# Fitting a minibinder to a Shewanella antitoxin

The surface covered by the starting binder is a largely hydrophobic helical stretch near the target's N-terminus, with a few basic side chains along its edge. The target is an antitoxin Xre/MbcA/ParS toxin-binding domain-containing protein from Shewanella, possibly just one domain of it, and the binder is an 85-residue helical minibinder.

Target sequence: MTKFYGDTIRLSFHKSHLFLVVITILRTFLKWRQLIMVTEAPSASELFRRACDIYDGDLVLAEQLFNSNIPALGNRKPNELLSSPDGRRLLDDLLLKIEYGEFS

Starting binder: SPEEREFDGLSAEQLARAGRELANAPDPPTPNENFAAQRRAVRLARQVVDVGDMSESLKDRLRSLLDILLGDVDRDDARYQRSQQ

Every structure here is a prediction, and every effect on binding is computed from those structures rather than measured. Substitutions are always in the binder, and each mutant is compared with the template, the best design so far.

## Around the target's W32 and F29

What happens with D27E, N34S and L69P? The binder's loop residue D27 forms a salt bridge with the target's K31, hydrogen-bonds to its W32 and touches its L35. N34, in helix 3, bonds to the backbone of that tryptophan and lies against both it and target I36. L69, in helix 4, rests on target F29.

Computed binding goes down. E27 keeps only the L35 contact and S34 only the I36 contact, while P69 still reaches F29. The lost polar bonds probably depend on exact side-chain length, and proline may also strain helix 4.

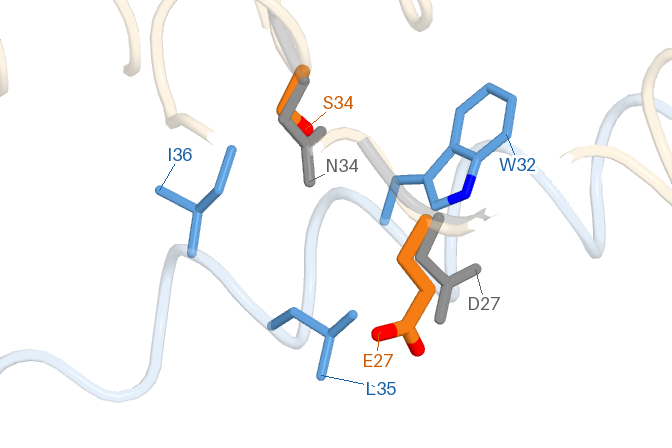
N34S and D27E near target W32, L35 and I36, with old side chains in gray, new ones in orange and target residues in blue. Each close-up shows one of several predicted models, with close polar atoms joined by dashes; the discussion ignores those that don't recur across predictions.

Is there room in helix 3 for A37Q and A41V? These alanines sit against the target's W32 and F29, respectively.

Computed binding drops sharply. Q37 still meets W32, and V41 touches target I25, F29 and W32, but binder L22 loses target I25 and T28, and binder V49 loses target V22. The added bulk may prop the surfaces apart.

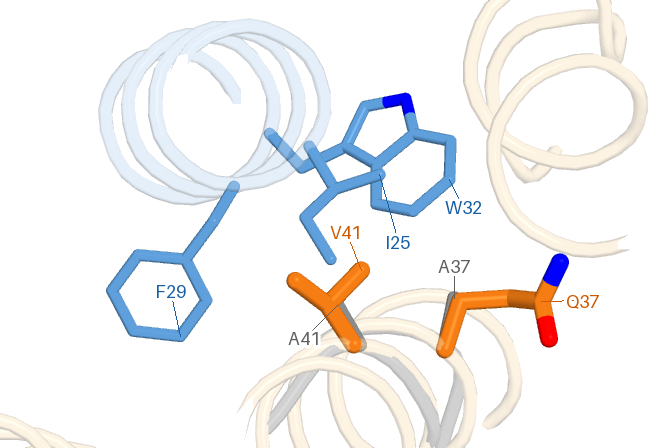
A41V and A37Q with target I25, F29 and W32.

What if D27E comes with N34A and A37G? All three original residues contact the target's W32, the first two through hydrogen bonds.

Down goes computed binding again. E27 retains only target L35, A34 retains only target I36, and G37 hardly reaches W32. The same polar bonds vanish as in the first mutant, which suggests that they matter.

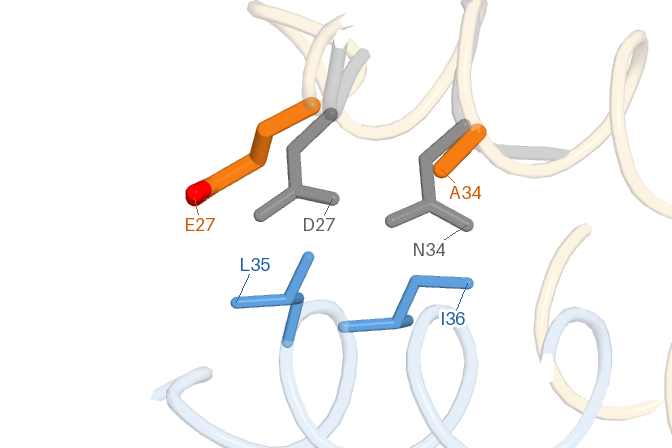
D27E and N34A beside target L35 and I36.

How does the binder take F35S, A45Y and L69Y? The old residues lean on the target's I36, I25 and F29, in that order.

The result is a large fall in computed binding. S35 has no lasting contact. Y45 spreads over target V22, I25 and L26, and Y69 over L26 and F29, yet binder A41 and V49 lose their partners. The new rings may crowd the interface, and giving up the F35 contact could add to the cost.

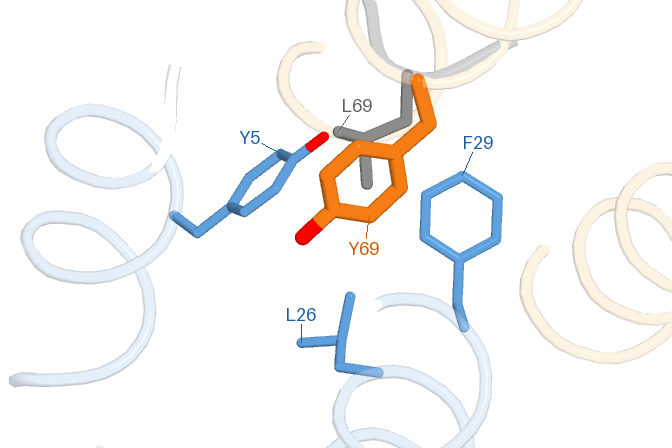
L69Y with target Y5, L26 and F29.

## Helix 4 and the middle of the interface

What follows from A37G, L62R and D72S? Binder A37 lies against target W32, L62 sits on target F19, and D72 just grazes target R33.

Computed binding goes up, and this mutant becomes the template. The binder shifts on the target. R62 lies against target F103 and hydrogen-bonds to its backbone, S72 comes just within reach of target R50, and G37 hardly touches W32. The binder's unchanged R61 gains a salt bridge to target D56 and a bond to the backbone of target I54. A likely explanation is that helix 4, with a positive charge added and a negative one removed, better suits this acidic neighborhood, though no single substitution can take the credit.

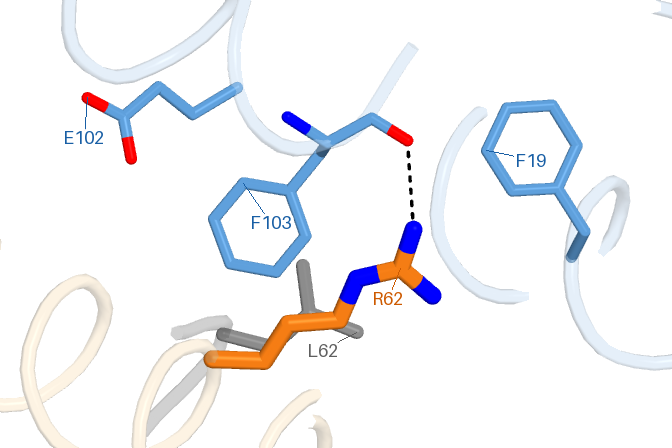
L62R with target F19, E102 and F103.

What about trimming two side chains with V48A and L69V? Binder V48 contacts the target's L18, V21 and V22, and L69 now lies between the target's F29 and E99.

Computed binding rises, so both substitutions join the template. A48 only brushes L18 and V22, V69 keeps the same partners, and binder D76 comes near the like-charged target D92. These contacts do not explain the gain, although smaller side chains might let the helices settle closer.

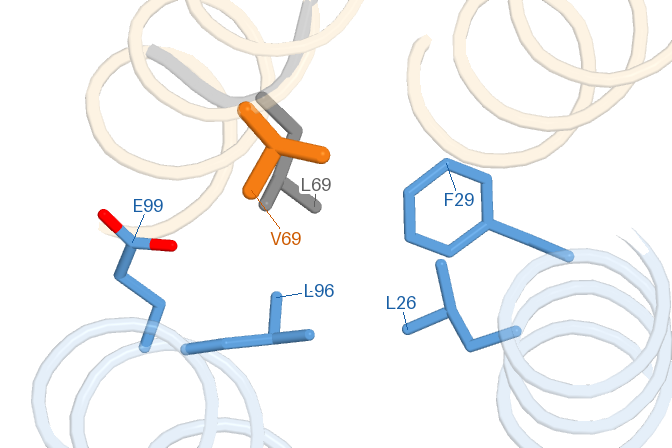
L69V with target L26, F29, L96 and E99.

How do F35G, R62K and I68R fare? Binder F35 covers target I36. R62 touches target F103 and, in this template, bonds to the backbone of target E102. I68 nestles against the target's R50, D53 and I54.

Computed binding falls steeply, and no reliable pose emerges, so new contacts cannot be read. Glycine removes a hydrophobic contact and may loosen helix 3, lysine lacks arginine's broad bonding head, and R68 would bring positive charge near target R50.

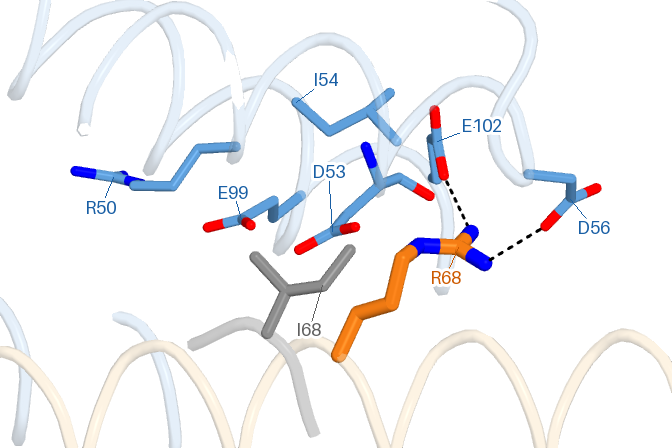
I68R with target R50, D53, I54, D56, E99 and E102.

## The target's E40 and E46

What do R75N and R79A do near the end of helix 4? Both arginines form salt bridges with the target's E46. R79 also lies along target E40 and P42 and bonds to the E40 backbone.

Computed binding goes far down, leaving the binder's placement uncertain. Neither replacement is charged or as long as arginine, so losing the salt bridges is a plausible cause.

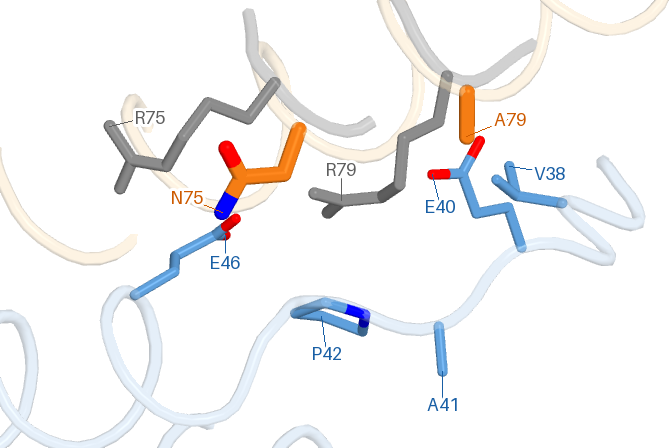
R79A and R75N with target V38, E40, A41, P42 and E46.

And with G37L, R75H and R79Y? Binder G37 makes only faint contact with target W32, while the two arginines pair with target E46.

Again computed binding plunges, without a trustworthy structure. Histidine and tyrosine can form hydrogen bonds but are unlikely to replace arginine's charge. Leucine may also crowd W32.

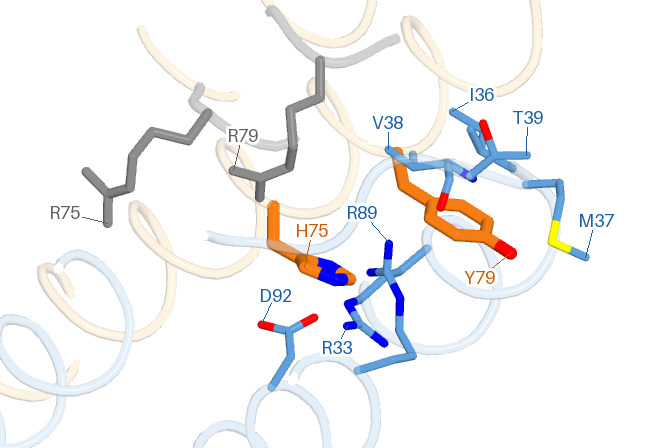
R79Y and R75H with target R33, I36, M37, V38, T39, R89 and D92.

## Across the helical face

Where do N34F and V69L lead? Binder N34 bonds to the backbone of target W32 and touches target I36, and V69 meets target F29 and E99.

They take computed binding down a long way, and the complex is no longer predicted with confidence. Earlier templates tolerated leucine at 69, so suspicion leans toward F34, which is bulky and cannot make asparagine's side-chain hydrogen bond. Neither change is tested alone.

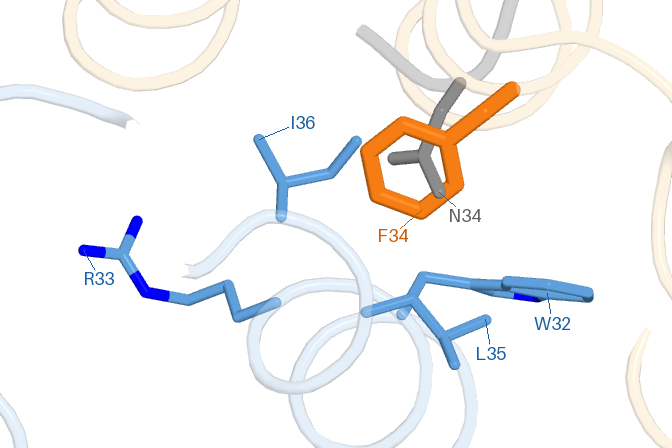
N34F with target W32, R33, L35 and I36.

What is the effect of V49N and R82S? Binder V49 lightly touches the target's V22 and F103, and R82 forms a salt bridge with its E40.

A large loss of computed binding follows, with no dependable pose. Serine cannot keep the salt bridge, and asparagine would put a polar group in hydrophobic surroundings.

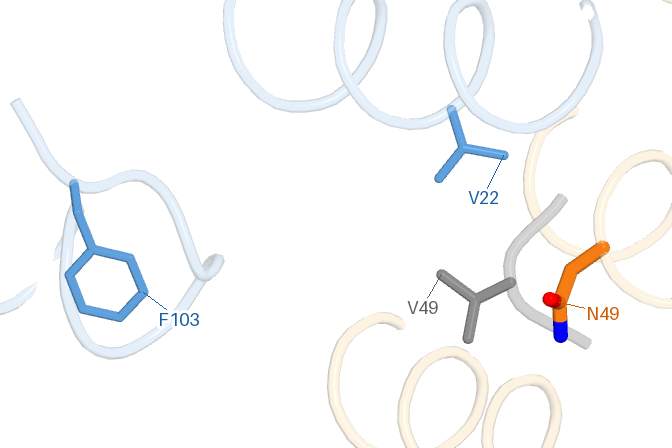
V49N near target V22 and F103.

How does helix 4 respond to L65E and R79F? Its L65 rests on target E102 and F103, and its R79 engages target E40, P42 and E46.

Computed binding is much lower, and the model cannot place the binder convincingly. E65 would set one carboxylate beside another, while F79 would offer the target's glutamates neither charge nor side-chain hydrogen bonds.

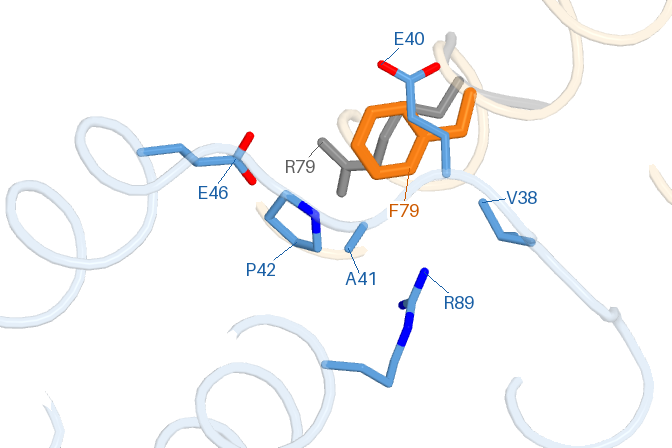
R79F with target V38, E40, A41, P42, E46 and R89.

## The binder's loop and the target's C-terminal end

What comes of D27N, R61Q and S64D? Binder D27 holds target K31, W32 and L35. R61 bridges to target D56 and E102 and bonds to the backbone of target I54, whereas S64 has no regular partner.

Computed binding goes down heavily. N27 keeps the W32 bond and L35 contact but loses the K31 salt bridge. Neither Q61 nor D64 holds on to the target. Binder R62 also loses its E102 bond, and binder I68 leaves target R50 and D53. Making this stretch of helix 4 more negative probably loosens it from the acidic surface.

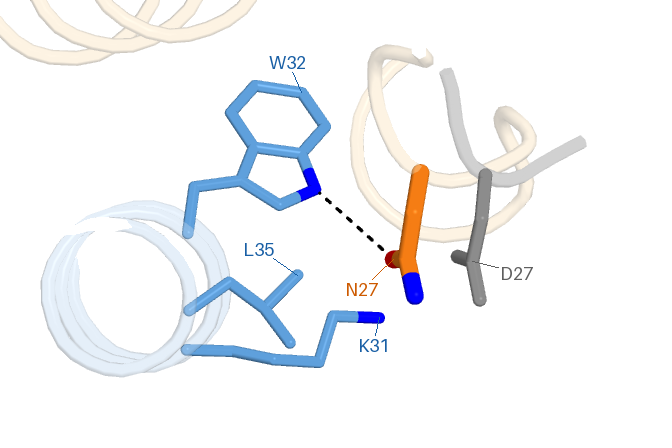
D27N with target K31, W32 and L35.

What of D27I together with G37Q? The binder's aspartate bonds to target K31 and W32, and its glycine sits at the edge of the same tryptophan.

This pair sends computed binding far down and yields no credible pose. Isoleucine can make neither polar bond, and glutamine adds bulk beside W32, as it did in the A37Q mutant.

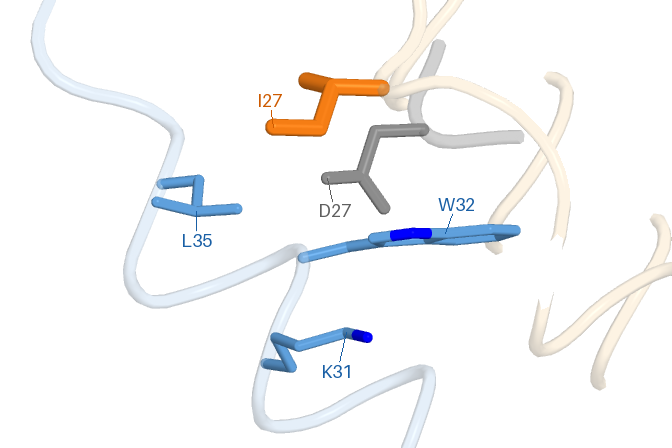
D27I with target K31, W32 and L35.

What changes with E13P and R62W? Binder E13, in helix 2, has no consistent target contact, while R62 engages target E102 and F103.

Computed binding declines steeply. The binder moves, with P13 touching target H14 and W62 lying on target F19 and L26. Binder R61 loses its bonds to target I54, D56 and E102. Like the original leucine, tryptophan seems to favor F19 at the expense of the polar network, though proline could also disturb helix 2.

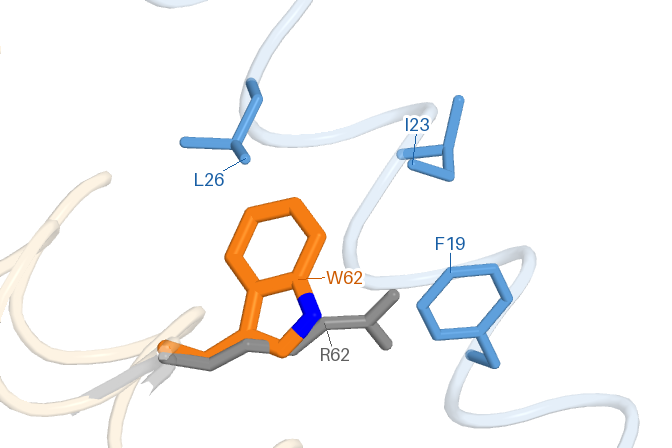
R62W with target F19, I23 and L26.

## Flanking contacts of helices 2 and 4

How do A12V, A23L and S72K play out? Binder A12 sits against target L18, A23 skims target T24 and T28, and S72 now hydrogen-bonds to target R50.

Computed binding is far lower, and the pose is unresolved. The enlarged helix 2 residues may not fit, and lysine would face R50 with a like charge.

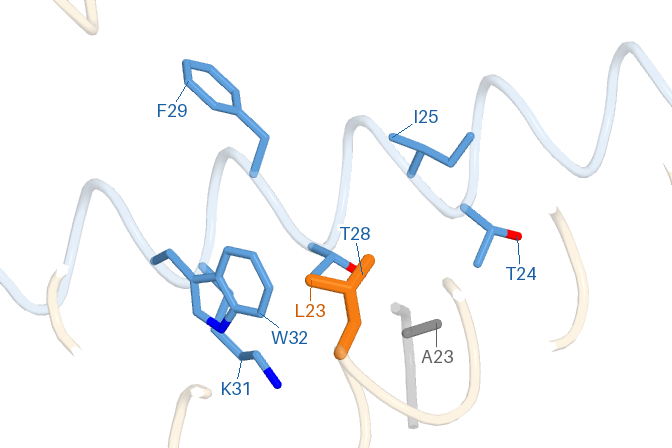
A23L with target T24, I25, T28, F29, K31 and W32.

What do L66Y and V73L bring? Binder L66 contacts target F103, and V73 contacts target F29.

They bring a large drop in computed binding and no well-defined complex. Both substitutions enlarge side chains that already meet aromatic rings, so crowding is a reasonable guess.

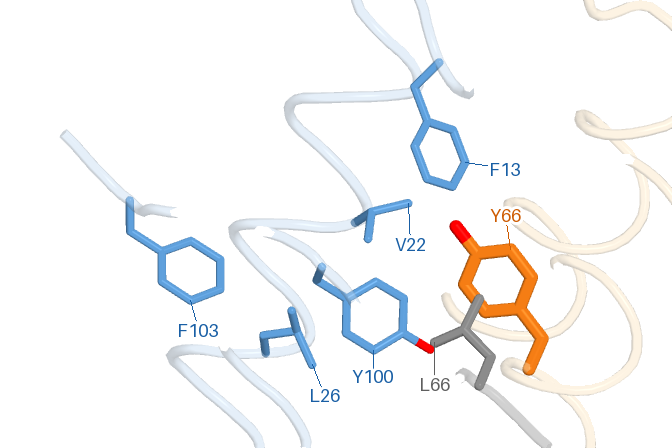
L66Y with target F13, V22, L26, Y100 and F103.

## What this target wants

The best design carries A37G, V48A, L62R, L69V and D72S. Its computed binding is far above that of the starting binder, and its interface is predicted with confidence.

Final binder: SPEEREFDGLSAEQLARAGRELANAPDPPTPNENFAGQRRAVRLARQAVDVGDMSESLKDRRRSLLDIVLGSVDRDDARYQRSQQ

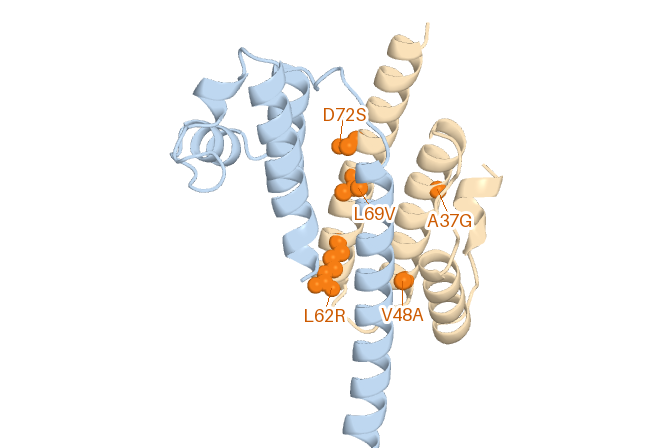
The final complex, with the target in pale blue, the binder in pale orange and side chains that differ from the start as orange spheres.

Every mutant combines substitutions, so preferences at single positions remain inferences. The predictions favor keeping binder D27 and N34 for their polar bonds around target K31 and W32, with F35 covering target I36. Through the middle they favor small residues at binder positions 37, 41, 45 and 48, valines at 69 and 73 against target F29, leucines at 65 and 66 against target F103, and isoleucine at 68 beside target I54.

Along helix 4 they favor arginines: R61 and R62 toward target D56, E102 and F103, and R75, R79 and R82 toward target E40 and E46. A small polar residue at binder position 72 suits target R50. The changes they disfavor are extra bulk in the close-fitting center, loss of these arginines, and like charges set opposite each other, whether acids near the target's E102 or bases near its R50.